Mutating a minibinder against a Chloroflexota N-acetyltransferase domain protein

The target was an N-acetyltransferase domain-containing protein from a Chloroflexota bacterium. Its site combined an exposed loop carrying aspartate, proline and tryptophan with nearby helices, one of them bearing a patch of arginines.

Target sequence: MPPPPSEPMLRGELVWLRPVEREDLAAAQEGRELAHLAGFKLPFSSVDQERFWQSLQSDAVHQFVFCRLGETAQLGGVGLRSIDRVNGSAEVSIAIGDPGAWGQGLGTDAMNVIVDFAFGELRLQRVWLRVFDYNPRARRSYEKAGFGLEATLRHDRFHRGRHHDSHLMAMVREDWERMDRRRSWDLGAS

Starting minibinder, 64 residues: MKEKAFFYKSFSTEEELEKYKKSIKKLAKTDEDIEKIYFEPKKLKREKDGKIYYRLYLAIVFKD

Predicted structure:
């Protein structure tokens, strides 16, 4: 793994984003409880890993891992999928696989970077996600990042023997434009 | 039923494992959603070359 760049192209206050590599998928297997939050079945086999890798080879996907500034070890994944350039929308996903990285604002910071990329670089109008009702921690994180609840999808997710609701949350360009925070591109360069 | 998360992480040295465990204990005290975290450290031998490594298993129990 090459050393981290001194001025990463996609950075926040605490993290930076790098493109996902095949090696990152193997490392993500280590003790990963969060795979079900991304929709993968447990366990995450080599077949499942290859299928996921192939799904990333689309122009409608931008998948990254995020790392602490100055480090190359992945903390988790963040990305856009189902990118619709005609209508200006994309689905965002984020997962922090290592509990040692929780509670430090790292996930929110990574979300801010990907949101700035989506609206500022890809010129999208809308970014959306689904969060499962058994994951209130993630929902609060998305609320802190500026996402608003739009709908509840009843019985949308089967998990541990029963169906659960999902919450559809979104941020539109106007929400992003009203944010009183520094943009990713304003943080690294003088 | 309370939601649970399981995780493990491997380290080259016991010192690295203990440092990580300390950070997780801090998380358990400050996080509003975590009820309790259970730890199970293991000293293991890599089958390929017999080198000793250390693994910490976690079970995180969340509040209702």
């Amino acid at each position: 793994m090459p050393p981290p760049p001194s001025e990463p192209m996609l950075r926040g206050e605490l993290v930076w984003l790098r493109p996902v590599e095949r090696e990152d998928l193997a490392a993500a297997q280590e003790g990963r409880e969060l795979a079900h939050l991304a929709g993968f079945k447990l366990p995450f086999s080599s077949v499942d890993q290859e299928r996921f890798w192939q799904s990333l080879q689309s122009d409608a996907v931008h998948q990254f891992v995020f790392c602490r500034l100055g480090e190359t070890a992945q903390l988790g994944g963040v990305g856009l999928r189902s990118i619709d350039r005609v209508n200006g929308s994309a689905e965002v996903s984020i997962a922090i696989g290592d509990p040692g990285a929780w509670g430090q604002g790292l996930g929110t910071d990574a979300m801010n970077v990907i949101v700035d990329f989506a609206f500022g670089e890809l010129r999208l109008q809308r970014v959306w996600l689904r969060v499962f009702d058994y994951n209130p921690r993630a929902r609060r994180s998305y609320e802190k990042a500026g996402f608003g609840l739009e709908a509840t999808l009843r019985h949308d997710r089967f998990h541990r023997g029963r169906h659960h609701d999902s919450h559809l949350m979104a941020m539109v360009r106007e929400d992003w434009e009203r944010m009183d925070r520094r943009r990713s591109w304003d943080l690294g360069a003088s | 039923m309370k939601e649970k998360a399981f995780f493990y992480k491997s380290f080259s040295t016991e010192e690295e494992l203990e440092k990580y465990k300390k950070s997780i204990k801090k998380l358990a005290k400050t996080d509003e959603d975590i009820e309790k975290i259970y730890f199970e450290p293991k000293k293991l031998k890599r089958e390929k070359d017999g080198k000793i490594y250390y693994r910490l298993y976690l079970a995180i129990v969340f509040k209702d």

In the starting model, the binder's first strand, helix and third strand gathered around the target loop from Gly97 to Trp102, while an acidic binder loop faced target Arg137 and Arg140. Nothing was measured: every structure and every outcome came from computational prediction. Each mutant was made from, and compared with, the best design up to that point, called the parent.

1. F7I replaced a first-strand phenylalanine that lay against target Gly31, Gly97, Asp98 and Pro99. The mutant was a poorer predicted binder and was dropped. It could not be placed reliably on the target. A flat ring probably covered this backbone-rich surface better than a shorter, branched side chain could.

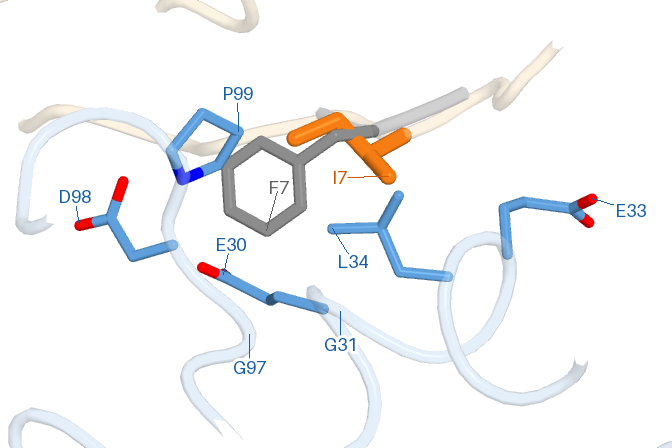
F7I near target Gly31, Gly97, Asp98 and Pro99, with the old side chain in gray, the new one in orange and target residues in blue. Here and below, any dashes link polar atoms that lie close in one sampled model; the text follows the consensus of the predictions, so the two can differ.

2. A5Y changed a first-strand alanine that had no consistent contact with the target. It was predicted to stabilize the complex greatly, and the mutant became the parent. Tyr5 rested against target Pro99 and Trp102 and hydrogen-bonded to the Gly97 backbone. Binder Leu27 also gained contact with Pro99, while Leu58 drew away from it. The tyrosine likely filled unused space, its ring covering nonpolar surface and its hydroxyl finding a polar partner.

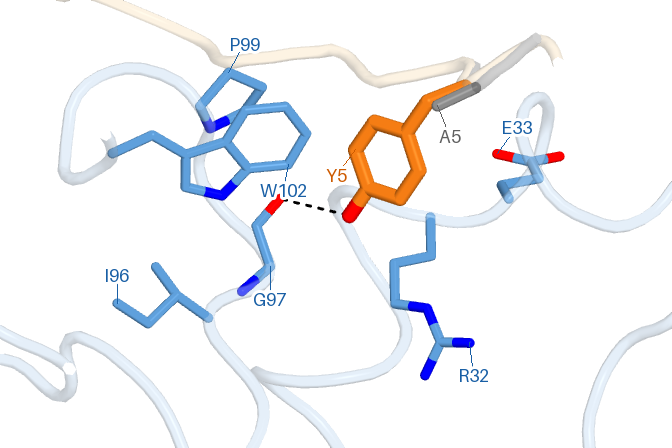
A5Y beside target Gly97, Pro99 and Trp102.

3. I24T+R55A+Y57R altered helix residue Ile24, which touched target Pro99, and two third-strand residues with no regular target partner. The calculation disfavored it, and the parent stayed. Thr24 still met Pro99, but the binder shifted: Ala55 reached target Leu34 and Phe40, Arg57 reached Phe40, and Tyr8 engaged Ala35, Phe40 and Lys41. Binder Phe7 lost its contact with target Gly31, and Tyr8 its backbone hydrogen bond there. The new contacts apparently did not make up for the disturbed fit.

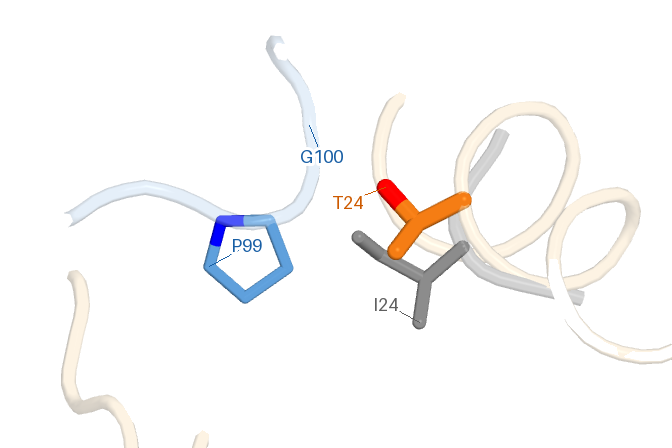
I24T next to target Pro99 and Gly100.

4. Y8G+Y20M+L27D changed the first strand and the helix. Tyr8 had lain against target Gly31 with a backbone hydrogen bond, Tyr20 had hydrogen-bonded to Asp98 and touched Gly100, and Leu27 had covered Pro99 and Trp102. The result was a large predicted loss, with no dependable bound arrangement. A flexible glycine in a strand, a missing hydroxyl and a charge against nonpolar rings were all plausible causes that could not be separated.

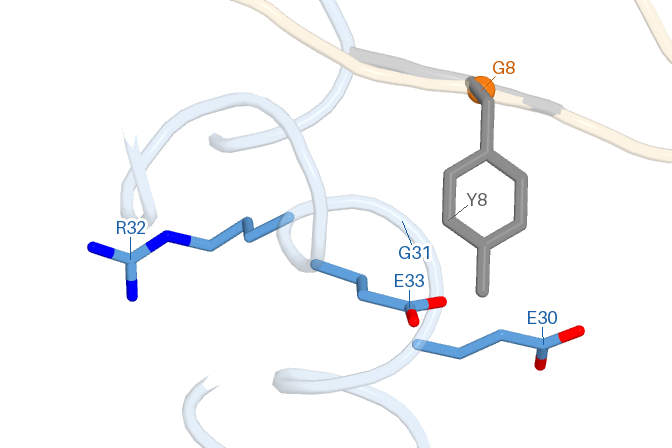
Y8G overlaid on the parent's pose, near target Glu30 and Gly31.

5. D31A removed a binder loop carboxylate that formed a salt bridge with target Arg137. The mutation was expected to reduce affinity and was not kept. Ala31 only grazed Arg137, and binder Phe62 lost its contact with the same arginine. The aspartate may have both balanced the arginine's charge and held it within reach of the ring.

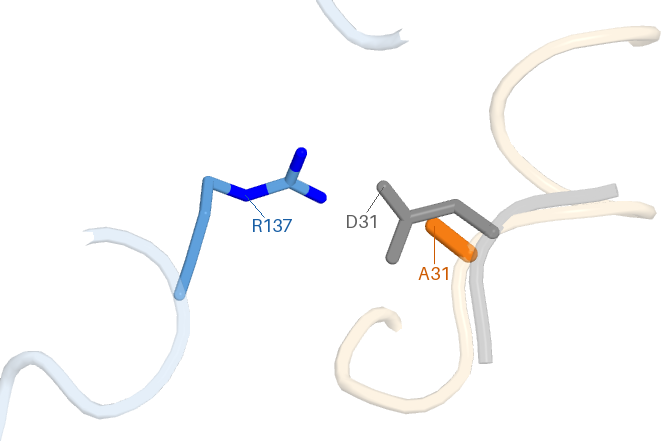
D31A facing target Arg137.

6. K9H+D31F+I60L replaced first-strand Lys9 and loop Asp31, salt-bridged to target Asp98 and Arg137 respectively, and third-strand Ile60, which sat against Pro99 and Trp102. It was strongly disfavored by the calculation, which found no convincing placement. Removing both charge pairs was a likely cost, although the different branching of leucine may also have spoiled the fit.

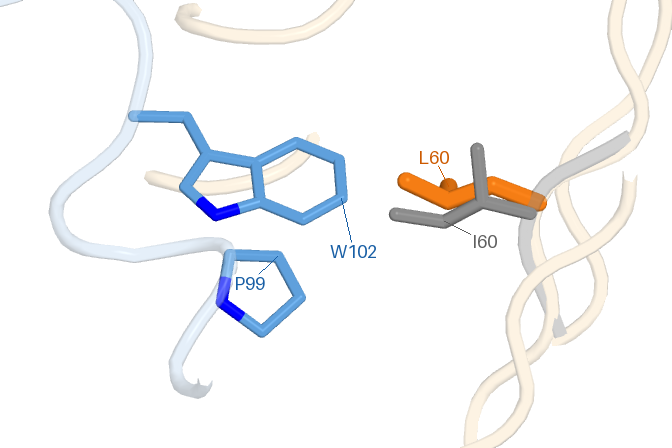
I60L superimposed on the parent's pose, with target Pro99 and Trp102.

7. M1Q+Y5Q+F7Y changed the binder's N-terminal stretch. Met1 had brushed target Arg162, Tyr5 had engaged Gly97, Pro99 and Trp102, and Phe7 had covered Gly31 and Gly97 through Pro99. This was a much poorer predicted binder. Gln1 had no lasting contact, Tyr7 kept the phenylalanine's partners, and binder Leu58 regained Pro99. Gln5, however, left the target loop for Leu34 and Leu37. That pointed to the loss of Tyr5 as the main cost, though the mutation was not tested alone.

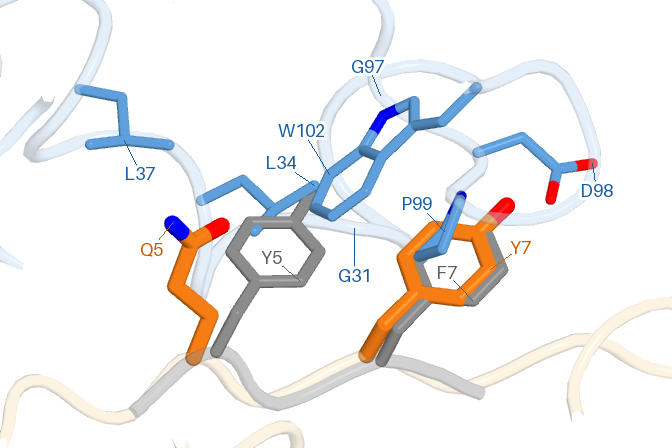
F7Y and Y5Q among target Leu34, Leu37, Gly97, Pro99 and Trp102.

8. L58R put arginine at a third-strand position that only skimmed target Pro99 in the parent. It was predicted to destabilize the complex severely, and no reliable binding mode emerged. So light a contact did not explain the size of the effect. Perhaps a long, charged side chain could not be accommodated beside the nonpolar cluster, or it disturbed the binder's own core.

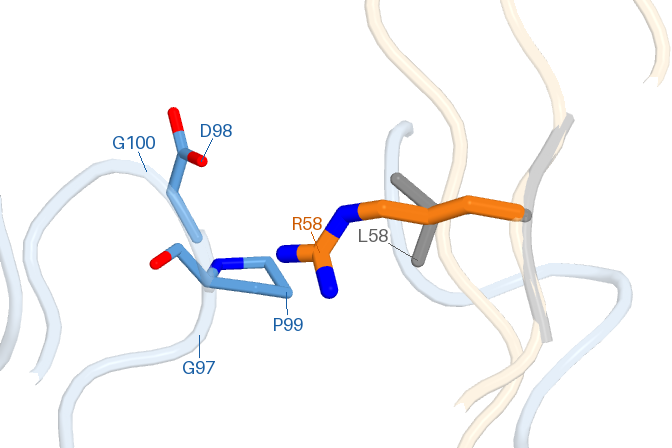
L58R laid over the parent's pose, near target Asp98, Pro99 and Gly100.

9. F6T exchanged a first-strand phenylalanine that had only glancing contact with target Gly31. Predicted binding was essentially unchanged, and the parent was retained. Thr6 touched Gly31 just as lightly. Side chains alternate between the faces of a strand, so position 6 probably pointed away from the loop that its aromatic neighbors engaged.

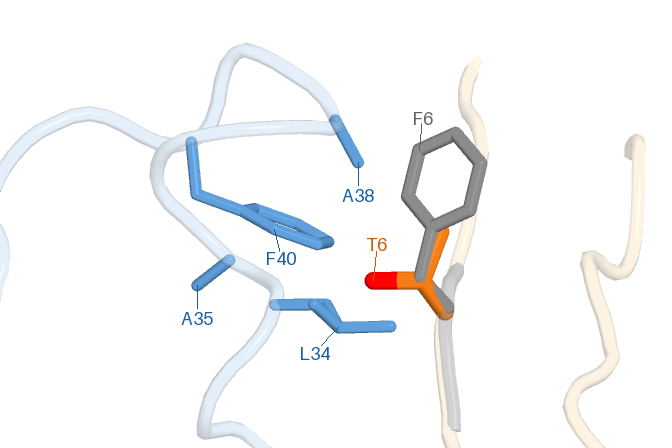
F6T with target Leu34, Ala35, Ala38 and Phe40.

10. L27Q placed an amide where the helix leucine had rested on target Pro99 and Trp102. The outcome was a predicted loss. Gln27 hydrogen-bonded to the backbone of both residues, and binder Tyr8 gained a hydrogen bond to the target Gly31 backbone. Polar groups must give up water to form such bonds, so these were probably worth less than the leucine's nonpolar contact.

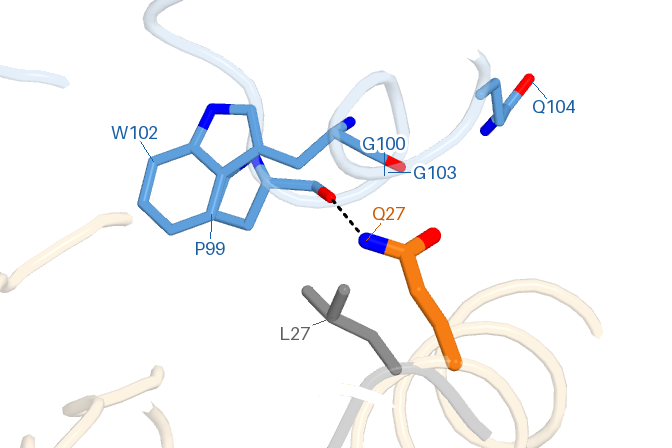
L27Q beside target Pro99, Gly100 and Trp102.

11. Y8F+E32D+F62L made three conservative substitutions. Tyr8 had met target Gly31, loop Glu32 had formed a salt bridge with Arg140, and third-strand Phe62 had leaned on Trp102 and Arg137. The set was expected to reduce affinity sharply. Phe8 touched target Glu30, Gly31 and Leu34, but neither Asp32 nor Leu62 held on to the target. Binder Phe7 also lost Gly31, and Leu27 lost Pro99. The shorter side chains at 32 and 62 seemed to have suitable chemistry but too little reach.

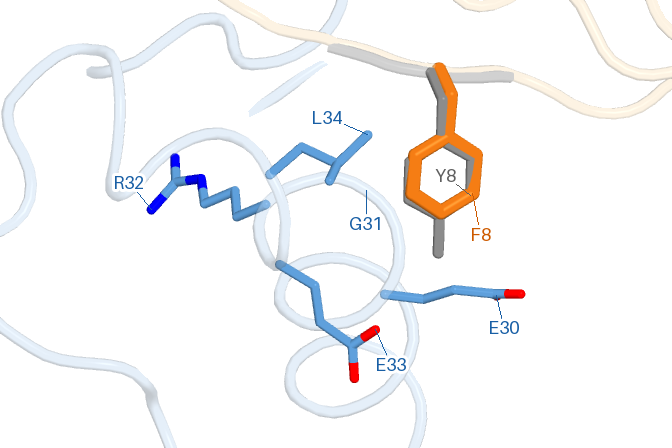
Y8F alongside target Glu30, Gly31 and Leu34.

12. E3K reversed the charge of a binder loop residue that touched target Tyr134, hydrogen-bonded to His159 and paired with Arg160. The calculation disfavored it. Lys3 stayed against Tyr134 and bonded to its backbone, but the His159 and Arg160 interactions disappeared, as did the contact of binder Phe62 with Arg137. A positive charge was presumably a poor match so near Arg160.

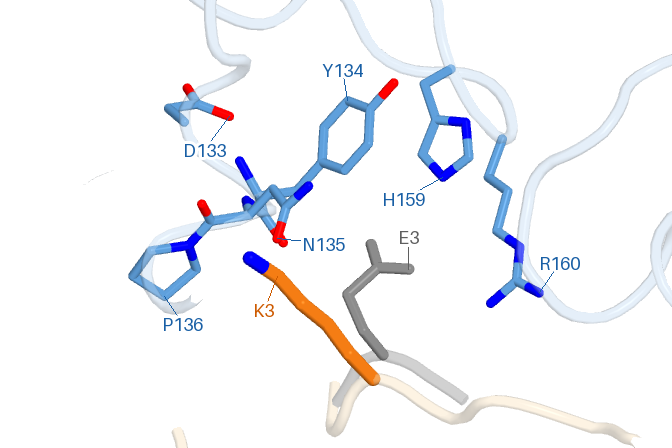
E3K near target Tyr134, His159 and Arg160.

13. Y5L+Y20R+F62L replaced three binder aromatics: Tyr5 at target Gly97, Pro99 and Trp102, Tyr20 at Asp98 and Gly100, and Phe62 at Trp102 and Arg137. A large predicted loss followed, and the binder's position became uncertain. Arginine might in principle have paired with Asp98, but stripping so many rings from around one loop likely outweighed any such benefit. No single mutation could be blamed.

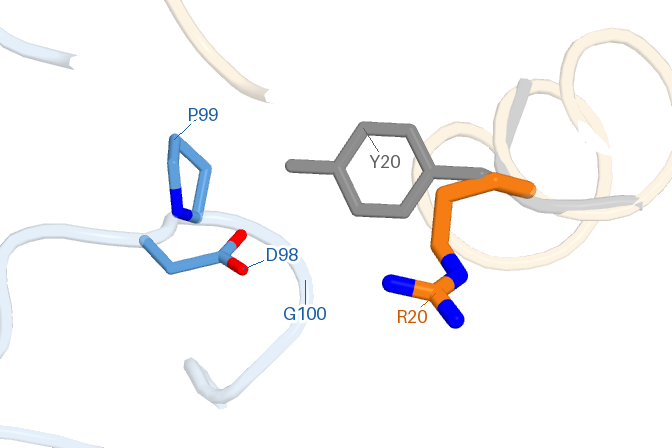
Y20R mapped onto the parent's pose, with target Asp98, Pro99 and Gly100.

14. L27P substituted proline for the helix leucine that contacted target Pro99 and Trp102. The mutant was a far poorer predicted binder and had no well-defined position on the target. Proline lacks the backbone NH that helical hydrogen bonding needs, so it may have distorted the helix as well as removing the leucine. That would explain why it fared worse than glutamine.

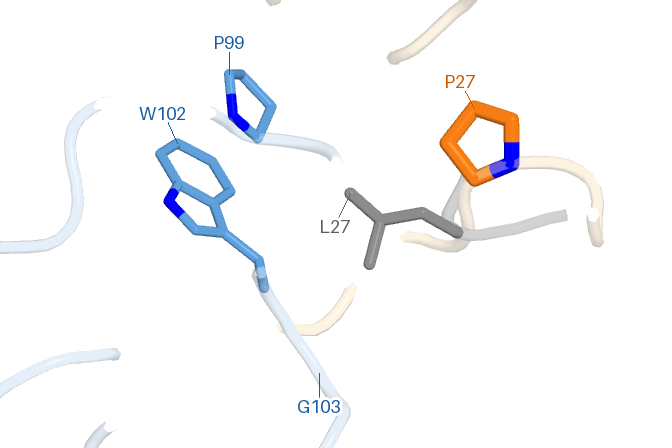
L27P overlaid on the parent's pose, by target Pro99, Trp102 and Gly103.

15. Y8R+S10N+D33F changed Tyr8, which lay along target Gly31, first-strand Ser10, which had no persistent partner in the parent, and loop Asp33, which touched Arg137 and formed a salt bridge with Arg140. The mutant was favored by the calculation and became the parent. Arg8 only brushed target Glu30 and Asn10 stayed free, whereas Phe33 lay against Pro136, Arg137 and Arg140. Binder Glu3 added close contact with His159, and Leu58 with Pro99. A ring spread over proline and the long arginine side chains may have been worth more than the exposed salt bridge, but D33F was not isolated from its companions.

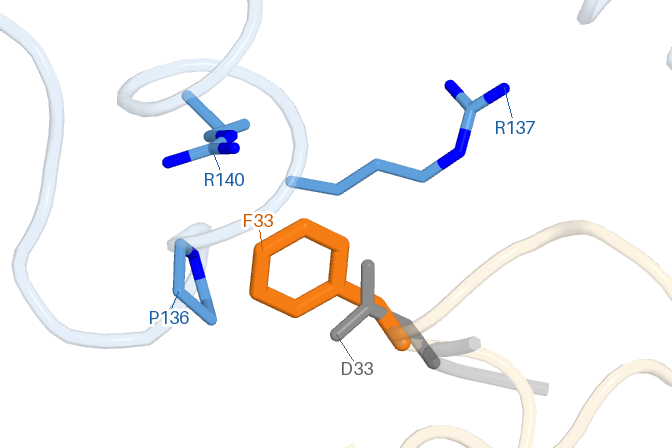
D33F with target Pro136, Arg137 and Arg140.

16. Y5Q+F7W+K22A altered Tyr5, now in contact with target Leu34 as well as Gly97, Pro99 and Trp102, along with Phe7, which covered Gly97 through Pro99, and helix Lys22, which had no regular target partner. It was predicted to destabilize the complex greatly and was discarded. Gln5 scarcely reached target Leu37, Trp7 lay on Pro99 and Trp102, and Ala22 remained unengaged. Binder Glu3 lost its hold on His159. As in mutant 7, glutamine left the loop, and the larger ring at position 7 apparently could not compensate.

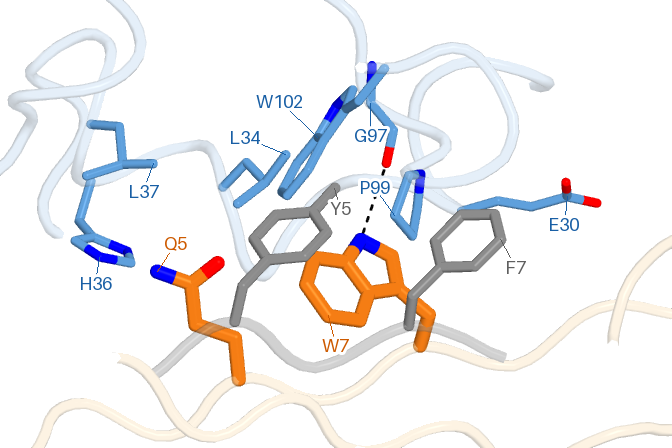
F7W and Y5Q near target Leu37, Gly97, Pro99 and Trp102.

The best design was mutant 15, which carried A5Y+Y8R+S10N+D33F relative to the start. It was a far better predicted binder than the starting design, and its interface was modelled with confidence.

Final sequence: MKEKYFFRKNFSTEEELEKYKKSIKKLAKTDEFIEKIYFEPKKLKREKDGKIYYRLYLAIVFKD

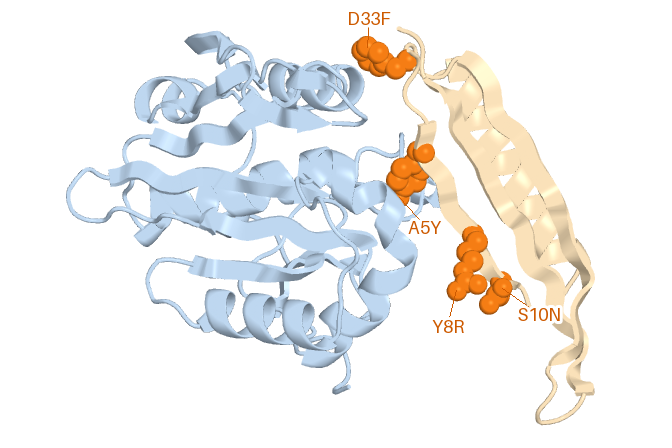
The final complex, with the target in pale blue, the binder in pale orange and the side chains that differ from the start as orange spheres.

Above all, the predictions favored aromatic and nonpolar cover for the target loop around Pro99 and Trp102. Tyrosine at binder position 5, pairing ring contact with a hydrogen bond to the Gly97 backbone, gave the clearest gain. Phenylalanine was preferred to isoleucine at 7, and leucine to the alternatives tried at 27 and 58. Binder Tyr20, Ile24, Ile60 and Phe62 completed this surface, though they were changed only in combinations.

Around that center, the predictions favored acidic binder residues at 3, near target His159 and Arg160, and at 31, opposite Arg137. Combined mutations gave less direct support for binder Lys9 against target Asp98, Glu32 against Arg140, and Phe33 across Pro136 and the arginines. Positions 6, 8 and 10 appeared to accept change. The calculations argued against polar or charged groups in the nonpolar cluster, proline in the helix, a reversed charge at position 3, and side chains shortened until they no longer reached their partners.